Antibody substitutions against a helical face of UPF0147 protein EF806_02545

The site on UPF0147 protein EF806_02545, from Euryarchaeota, posed a mixed chemical problem. Hydrophobic side chains lay among glutamates and lysines on a mostly helical surface, so the binder, an antibody Fv, had to cover nonpolar groups without stranding the charges beside them. All structures and binding outcomes here were computed, and none was measured.

Target sequence: MMSTKEETIRECVDIIEKIIADASVPKNIRRVVGEVRSNILDESKDIPMRATMAISLLEEISSDSNMPLPTRTKIWEVISLLETISVD

Starting Fv: VH: EVQLVQSGPELKKPGASVKVSCKASGYNFTAYYMNWVRQAPGQGLEWMGWIFPGNSQTTYADDFKGRFVFSLDTSVSTAYLQISSLKAEDTAVYYCERMPGGDNWGQGTLVTVSS VL: DIQVTQSPSSLSASVGDRVTITCITSTDISYYLNWYQQKPGKVPKLLISGASLLRPGVPSRFSGSGSGTDFTLTISSLQPEDVATYYCLQLYDDPLTFGQGTKVEIK

Co-folded model of the target and the binder:
Amino acid sequence: MMSTKEETIRECVDIIEKIIADASVPKNIRRVVGEVRSNILDESKDIPMRATMAISLLEEISSDSNMPLPTRTKIWEVISLLETISVD
Amino acid sequence: EVQLVQSGPELKKPGASVKVSCKASGYNFTAYYMNWVRQAPGQGLEWMGWIFPGNSQTTYADDFKGRFVFSLDTSVSTAYLQISSLKAEDTAVYYCERMPGGDNWGQGTLVTVSS
Amino acid sequence: DIQVTQSPSSLSASVGDRVTITCITSTDISYYLNWYQQKPGKVPKLLISGASLLRPGVPSRFSGSGSGTDFTLTISSLQPEDVATYYCLQLYDDPLTFGQGTKVEIK
Repeated sequence: MMSTKEETIRECVDIIEKIIADASVPKNIRRVVGEVRSNILDESKDIPMRATMAISLLEEISSDSNMPLPTRTKIWEVISLLETISVD
Repeated sequence: EVQLVQSGPELKKPGASVKVSCKASGYNFTAYYMNWVRQAPGQGLEWMGWIFPGNSQTTYADDFKGRFVFSLDTSVSTAYLQISSLKAEDTAVYYCERMPGGDNWGQGTLVTVSS
Repeated sequence: DIQVTQSPSSLSASVGDRVTITCITSTDISYYLNWYQQKPGKVPKLLISGASLLRPGVPSRFSGSGSGTDFTLTISSLQPEDVATYYCLQLYDDPLTFGQGTKVEIK
């Protein structure tokens, strides 16, 4: 049975996979989001650490003022979920 | 933790100006849009626009082009809403909100404009 | 600009009733719609993001559905603490647009 934090990770991964699969999302953003997926799933680190590292990566690409709003909204949704599990 | 703390209530006369502050903490201030939302007494929520602290780029909804100005002081992670030439219809609660997809609202600032 | 029409503007229901609130948008906004709850005297609270994603800590009696232009917020069994005004927000394109709100009361 998954914990609430593990359920939130699954939700994040589901959104991330939709971003990666969406051809309308710029390639550089899809590439970074793939790296975020790898960090979230890295079981060598605890969940708050994974969330904090993933947020850092997502914040980096969110500084791009040319990101289309639908893309930005999906990234915001992931960040918002990760923030709920980034604390002990 | 993410927090947005707004300045206190304001009582102003028509024709005056007001500047509402929204101090952010607990996150990278330059990575997220800051939204401003108005709610007149007994009325619904209105999106006023946003400012991106990363480059100070602003977007205003049509009804808020003119007397309403968003600004920043990134050295203290603070966003500002300035309203000039205040009118009675500007009486409302003004909220700041980090990115609309999150759940991070300021507590609201009541601005009352009355003669 | 994307217009958002929310209905009903108000409703009154009994505890335990199923409540349905709708938002219809003027153009296809995919899944880029949020639902907010605002209790009297309180700041708005995000209930549902991305049309259907229930936020952590929100009771499971709340659900969202729809995509494209037609969106629904459902409360499966209305509780006294659900007395609030509910808003949808489209986040597909700026300017962002709130629905007009739906005031929910207990009979």

H: and L: mark the heavy and light chains, and unprefixed residues belong to the target. Numbering is sequential along each chain and follows no antibody scheme. Each mutant was made from, and compared with, the best design so far, called the parent sequence.

With H:Y33P+L:R55Y, the predicted association improved, and this mutant became the parent sequence. In CDR-H1, H:Tyr33 had rested against Arg72 and Trp76; proline kept only Trp76, while H:Phe52 left Ser63 and took up Arg72. In CDR-L2, L:Tyr55 preserved the arginine's hydrogen bond to Ser80 without its charge. New hydrogen bonds joined H:Asn28 to Glu59 and the H:Ala31 backbone to Ser62. These may have helped, though neither substitution could be credited alone.

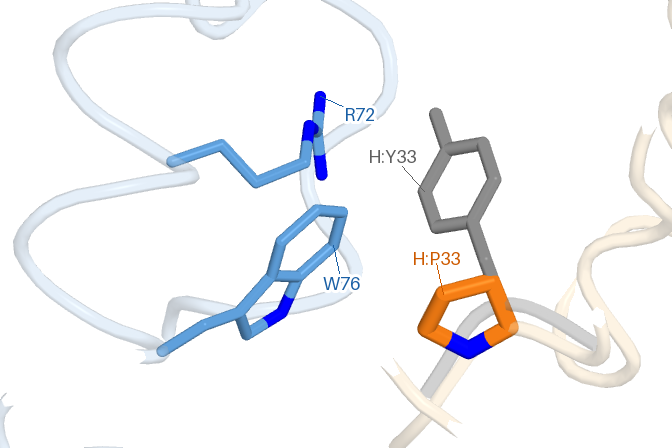
H:Y33P beside Arg72 and Trp76, with the old side chain gray, the new one orange and target residues blue. These views use one predicted model apiece and draw its polar contacts as dashes; the discussion ignores those that don't recur across predictions.

The modelled interaction between the target and the H:F52N+H:M99P mutant suffered badly. H:Phe52 in CDR-H2 had covered Arg72 and Trp76, and H:Met99 in CDR-H3 had lain against Trp76, Ile79 and Ser80. No reliable pose emerged, so the new contacts could not be read. Trimming both neighbours of Trp76 together may have cost too much packing in this background, and the pair was discarded.

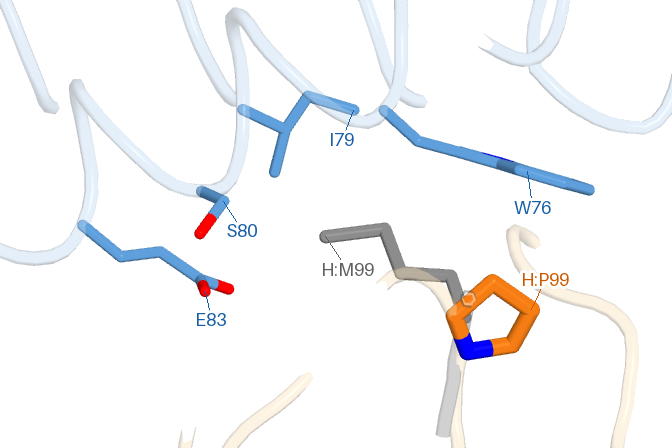
H:M99P with Trp76, Ile79, Ser80 and Glu83.

After H:P100A+L:Y31D, the predicted affinity was higher, and both substitutions were kept. L:Tyr31 in CDR-L1 had lacked a stable partner, whereas aspartate formed salt bridges with Lys18 and Lys74. L:Ser49 also gained a hydrogen bond to Glu77. H:Ala100 only grazed Trp76, where proline had packed, so charge pairing seemed the likelier source of the gain.

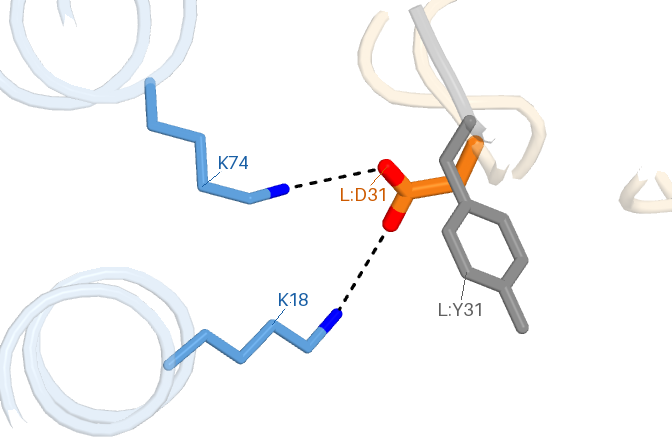
L:Y31D with Lys18 and Lys74.

As for L:D31A+L:G50S+L:Y92W, computed binding suffered severely, and the parent sequence stood. L:Ala31 gave up the lysine salt bridges. L:Ser50 in CDR-L2 still hydrogen-bonded to Glu77, replacing the bond from the glycine backbone, and L:Trp92 in CDR-L3 leaned on Pro70 as tyrosine had. The missing carboxylate was the obvious suspect, but either larger residue could have contributed.

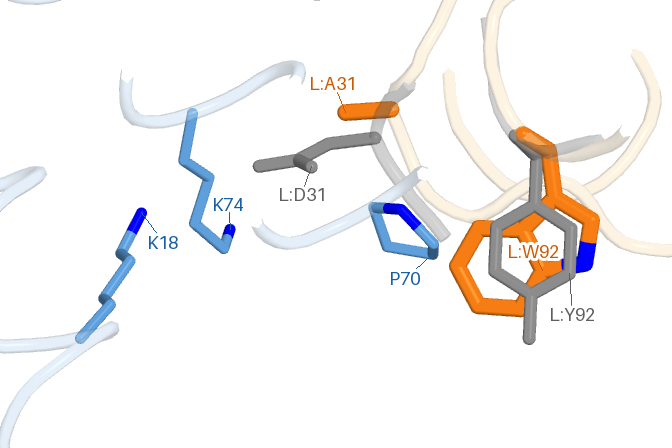
L:Y92W+L:D31A with Lys18, Pro70 and Lys74.

Under H:Y32D+L:Y55F, the interface was predicted to become much weaker, and the mutant was dropped. H:Tyr32 had hydrogen-bonded to Glu59 and packed against it and Ile79. Aspartate instead put a negative charge beside Glu59, which also lost its bond to H:Asn28. L:Phe55 lay against Ser80, where tyrosine had by now settled on Thr84. Repulsion and lost packing at H:32 probably mattered more.

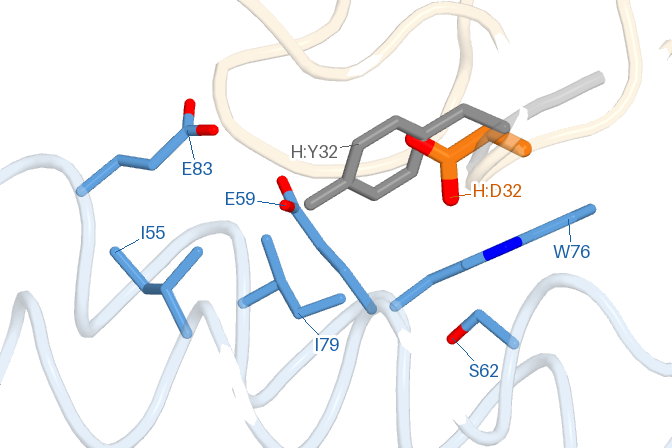
H:Y32D with nearby target residues, including Glu59 and Ile79.

The verdict on H:N55G+L:G50A was poorer predicted binding, so neither was retained. H:Asn55 had merely brushed Ser65, and glycine made no lasting contact. L:Ala50 lost the glycine's backbone hydrogen bond to Glu77 and scarcely reached that residue. Although L:Leu53 picked up Ile15, the result suggested that even a methyl group at L:50 hindered the backbone's approach.

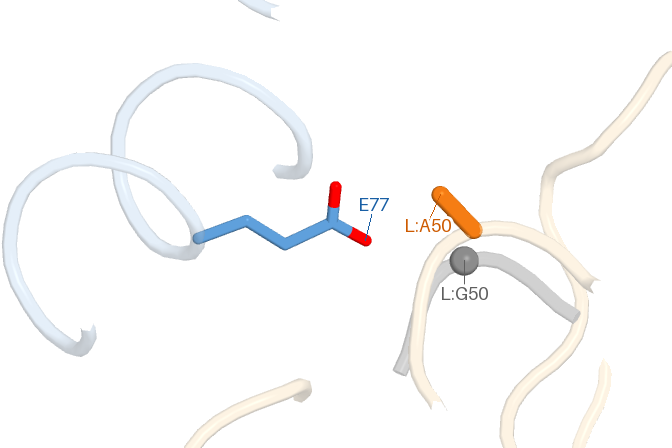
L:G50A next to Glu77.

With H:M99P+L:D94L, the modelled association improved, giving a new parent sequence. H:Pro99 held on to Trp76 but relinquished Ile79. In CDR-L3, L:Asp94 had hardly met Leu69, while leucine packed against it, plausibly a better match for a nonpolar neighbour. Proline at H:99 was evidently tolerable here, with H:Phe52 still present.

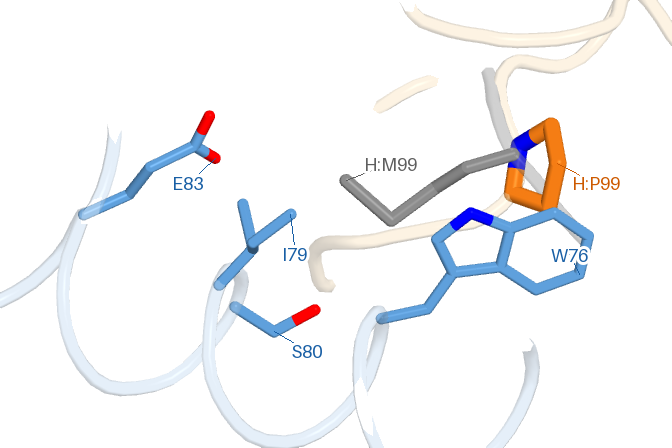
H:M99P with Trp76, Ile79, Ser80 and Glu83.

The predicted interaction with the L:Y32S+L:L53K mutant suffered greatly, and it was set aside. L:Tyr32 had spread across Pro70, Thr73 and Lys74, but serine only skimmed Pro70 and Thr73, and the L:Leu91 backbone lost its hydrogen bond to Thr73. L:Leu53 had packed against Glu11, Glu77 and Leu81; despite those acids, lysine ended up near the positive Lys18. Lost packing and repulsion were both plausible causes.

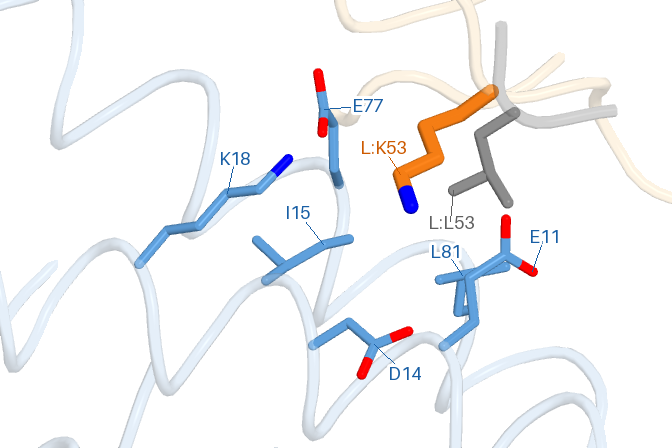
L:L53K among target residues including Glu11, Lys18, Glu77 and Leu81.

After H:F52N+H:Q57K+L:D93S, the computed affinity was lower, leaving the parent sequence unchanged. H:Asn52 surrendered the ring's contact with Arg72 and found no replacement. H:Lys57 lost the glutamine's faint contact with Ser65, and L:Ser93 stayed as marginal to Leu69 as aspartate had been. Uncovering Arg72 seemed the most likely cost.

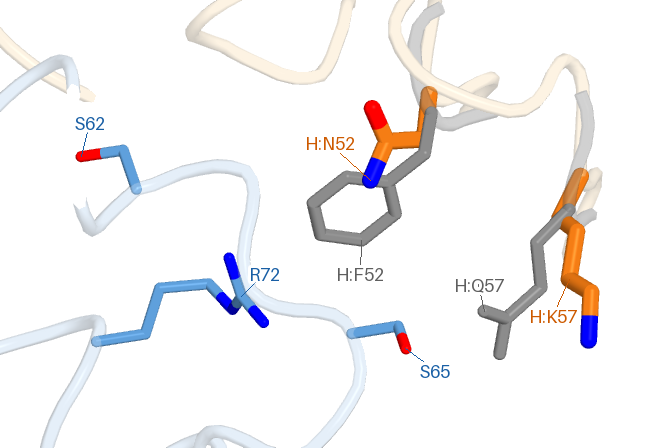
H:F52N+H:Q57K with Ser62, Ser65 and Arg72.

In the case of L:Y32N+L:L91F, predicted binding suffered heavily, and the pair was rejected. L:Asn32 kept Pro70 and hydrogen-bonded to Lys74, but lacked the tyrosine's packing against Thr73 and Lys74. L:Phe91 touched Pro70 and Thr73 yet lost the leucine's backbone bond to Thr73. The L:Gly50 bond to Glu77 also disappeared, suggesting that the light chain sat less snugly.

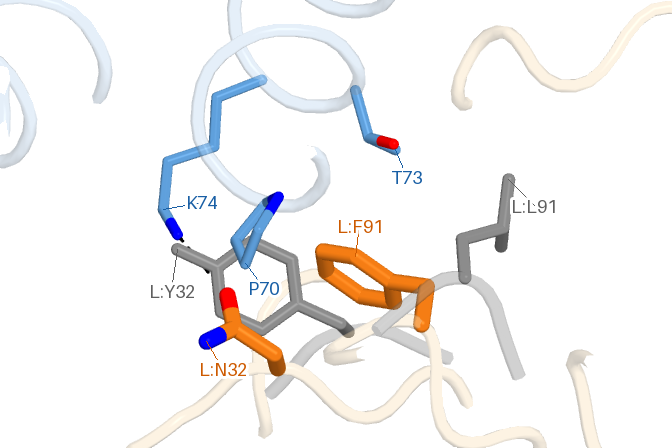
L:Y32N+L:L91F with Pro70, Thr73 and Lys74.

Under L:S49N+L:G50Y, the modelled interface became far weaker, and neither substitution went forward. The framework residue L:Asn49 kept the serine's Glu77 contacts and added a hydrogen bond to Glu11. L:Tyr50 traded the glycine's backbone bond for packing against Ile15, Lys74 and Glu77 and bonds to the backbone of Thr73 and Lys74. The pose shifted, however, and H:Asn28 and H:Ala31 let go of Glu59. Local gains apparently came at the expense of the overall fit.

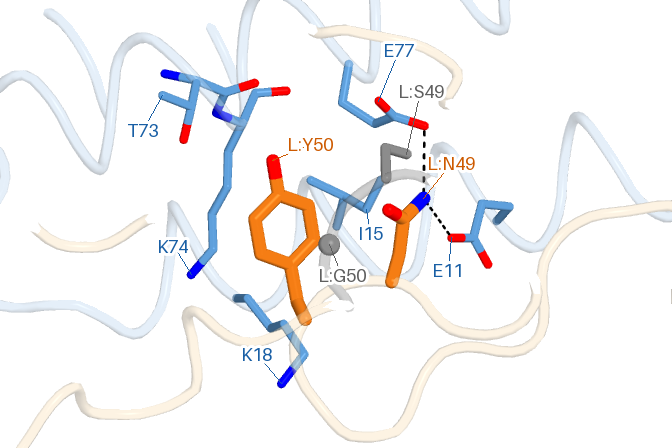
L:G50Y+L:S49N with target residues including Glu11, Ile15, Lys74 and Glu77.

The bottom line on L:G50R+L:L94Y was much poorer predicted binding, and the parent sequence stayed. L:Arg50 replaced the backbone bond to Glu77 with a salt bridge, but brought positive charge close to Lys18 and Lys74, and L:Asp31 lost its bridges to them. L:Tyr94 also largely abandoned Leu69. The new ion pair probably could not repay those losses.

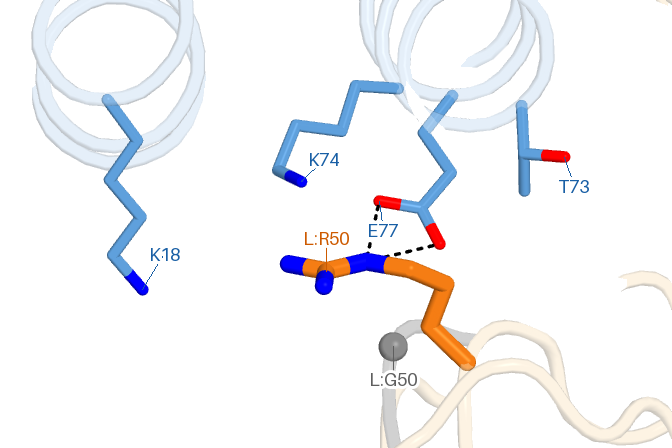
L:G50R with Lys18, Thr73, Lys74 and Glu77.

With H:P33F+H:F52N+L:Y55F, the predicted association improved, and all three entered the parent sequence. Where proline had touched only Trp76, H:Phe33 covered Ser63, Arg72 and Trp76. H:Asn52 left Arg72 and hydrogen-bonded to the Ser63 backbone, and the H:Ala31 backbone bonded to Ser62. L:Phe55 added Leu81 to the tyrosine's Ser80 and Thr84 contacts. H:F52N had accompanied losses alongside H:Pro33, so the new ring may have made it affordable by taking over Arg72.

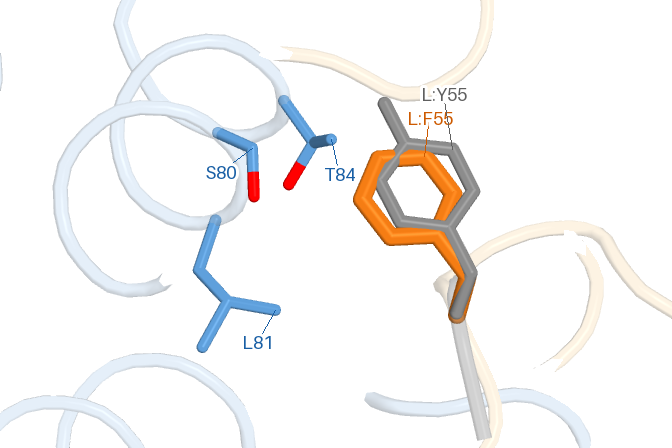
L:Y55F with Ser80, Leu81 and Thr84.

The computed interaction with the H:A31T+L:L91I mutant suffered sharply, and it was discarded. H:Thr31 kept the Glu59 and Ser62 contacts but lost the alanine's backbone-to-backbone hydrogen bond with Ser63. L:Ile91 engaged Thr73 as leucine had. Elsewhere, H:Ala100 lost Ile79 and L:Gly50 lost its bond to Glu77. Beta-branching may have distorted the loops, although the contacts only partly explained so large a drop.

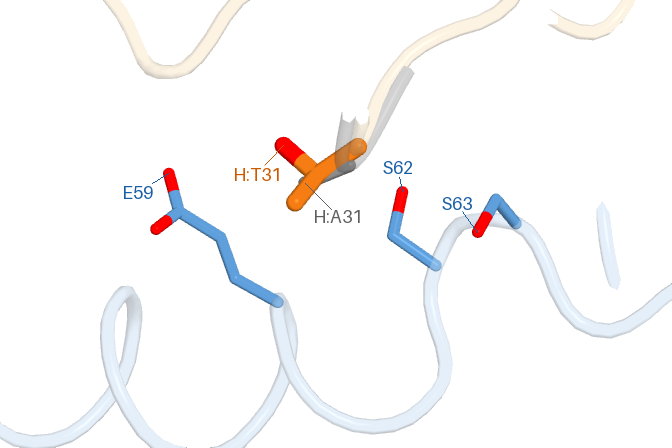
H:A31T with Glu59, Ser62 and Ser63.

After H:Y32R+H:G101K, the expected affinity was far lower, and the parent sequence was retained. H:Arg32 kept Ile79 but exchanged the tyrosine's hold on Glu59 for a salt bridge to Glu83. H:Lys101, replacing a glycine that had just grazed Ser80, bridged to Glu83 too. Since H:Arg98 already paired with that acid, the extra charges may have crowded it while leaving Glu59 less well served.

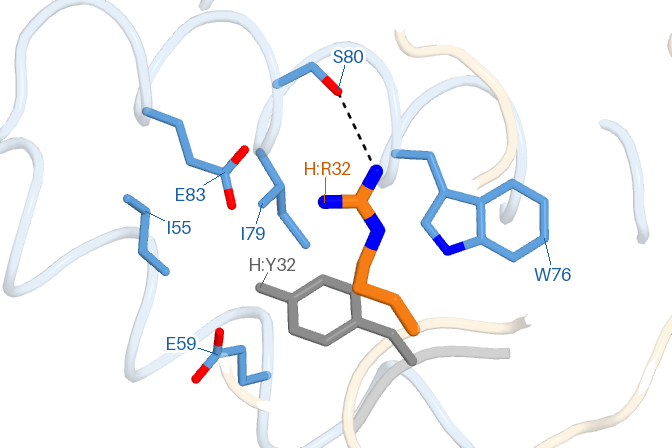
H:Y32R with target residues including Glu59, Ile79 and Glu83.

The best design overall therefore carried H:Y33F+H:F52N+H:M99P+H:P100A+L:Y31D+L:R55F+L:D94L relative to the start. It was predicted to bind far better than the starting Fv, with a confidently modelled interface.

Final Fv: VH: EVQLVQSGPELKKPGASVKVSCKASGYNFTAYFMNWVRQAPGQGLEWMGWINPGNSQTTYADDFKGRFVFSLDTSVSTAYLQISSLKAEDTAVYYCERPAGGDNWGQGTLVTVSS VL: DIQVTQSPSSLSASVGDRVTITCITSTDISDYLNWYQQKPGKVPKLLISGASLLFPGVPSRFSGSGSGTDFTLTISSLQPEDVATYYCLQLYDLPLTFGQGTKVEIK

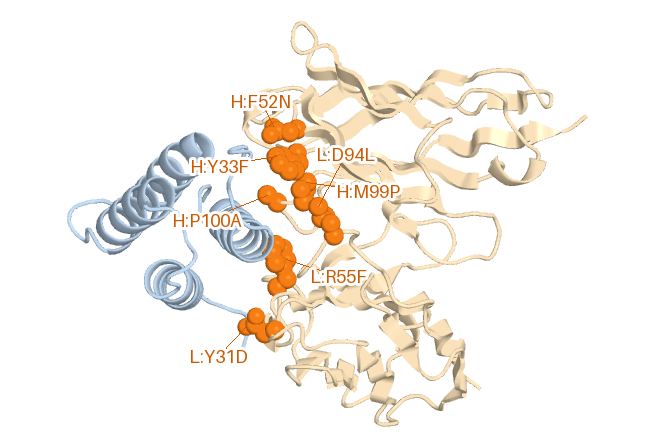
The final complex, with the target pale blue, the binder pale orange and side chains that differ from the start as orange spheres.

Because substitutions always came in groups, the preferences at single positions remained inferences. On the heavy chain, the predictions favored nonpolar cover for Trp76 from H:Phe33, H:Trp50, H:Pro99 and H:Ala100, with an aromatic ring at H:33 or H:52 against Arg72. They favored tyrosine at H:32 for Glu59 and Ile79, a small H:Ala31 against the Ser62–Ser63 loop, and asparagine at H:52 only alongside H:Phe33. H:Arg98, never varied, supplied the partner for Glu83.

On the light chain, they favored an acid at L:31 for Lys18 and Lys74, tyrosine at L:32 and leucine at L:91 around Thr73, and glycine at L:50 against Glu77. Hydrophobic residues suited L:53 and L:55 near Leu81, as leucine suited L:94 at Leu69. The predictions argued against adding a side chain at L:50, replacing the tyrosine at H:32 or L:32, placing an acid beside Glu59 or a base beside Lys18, and piling further positive charge around Glu83.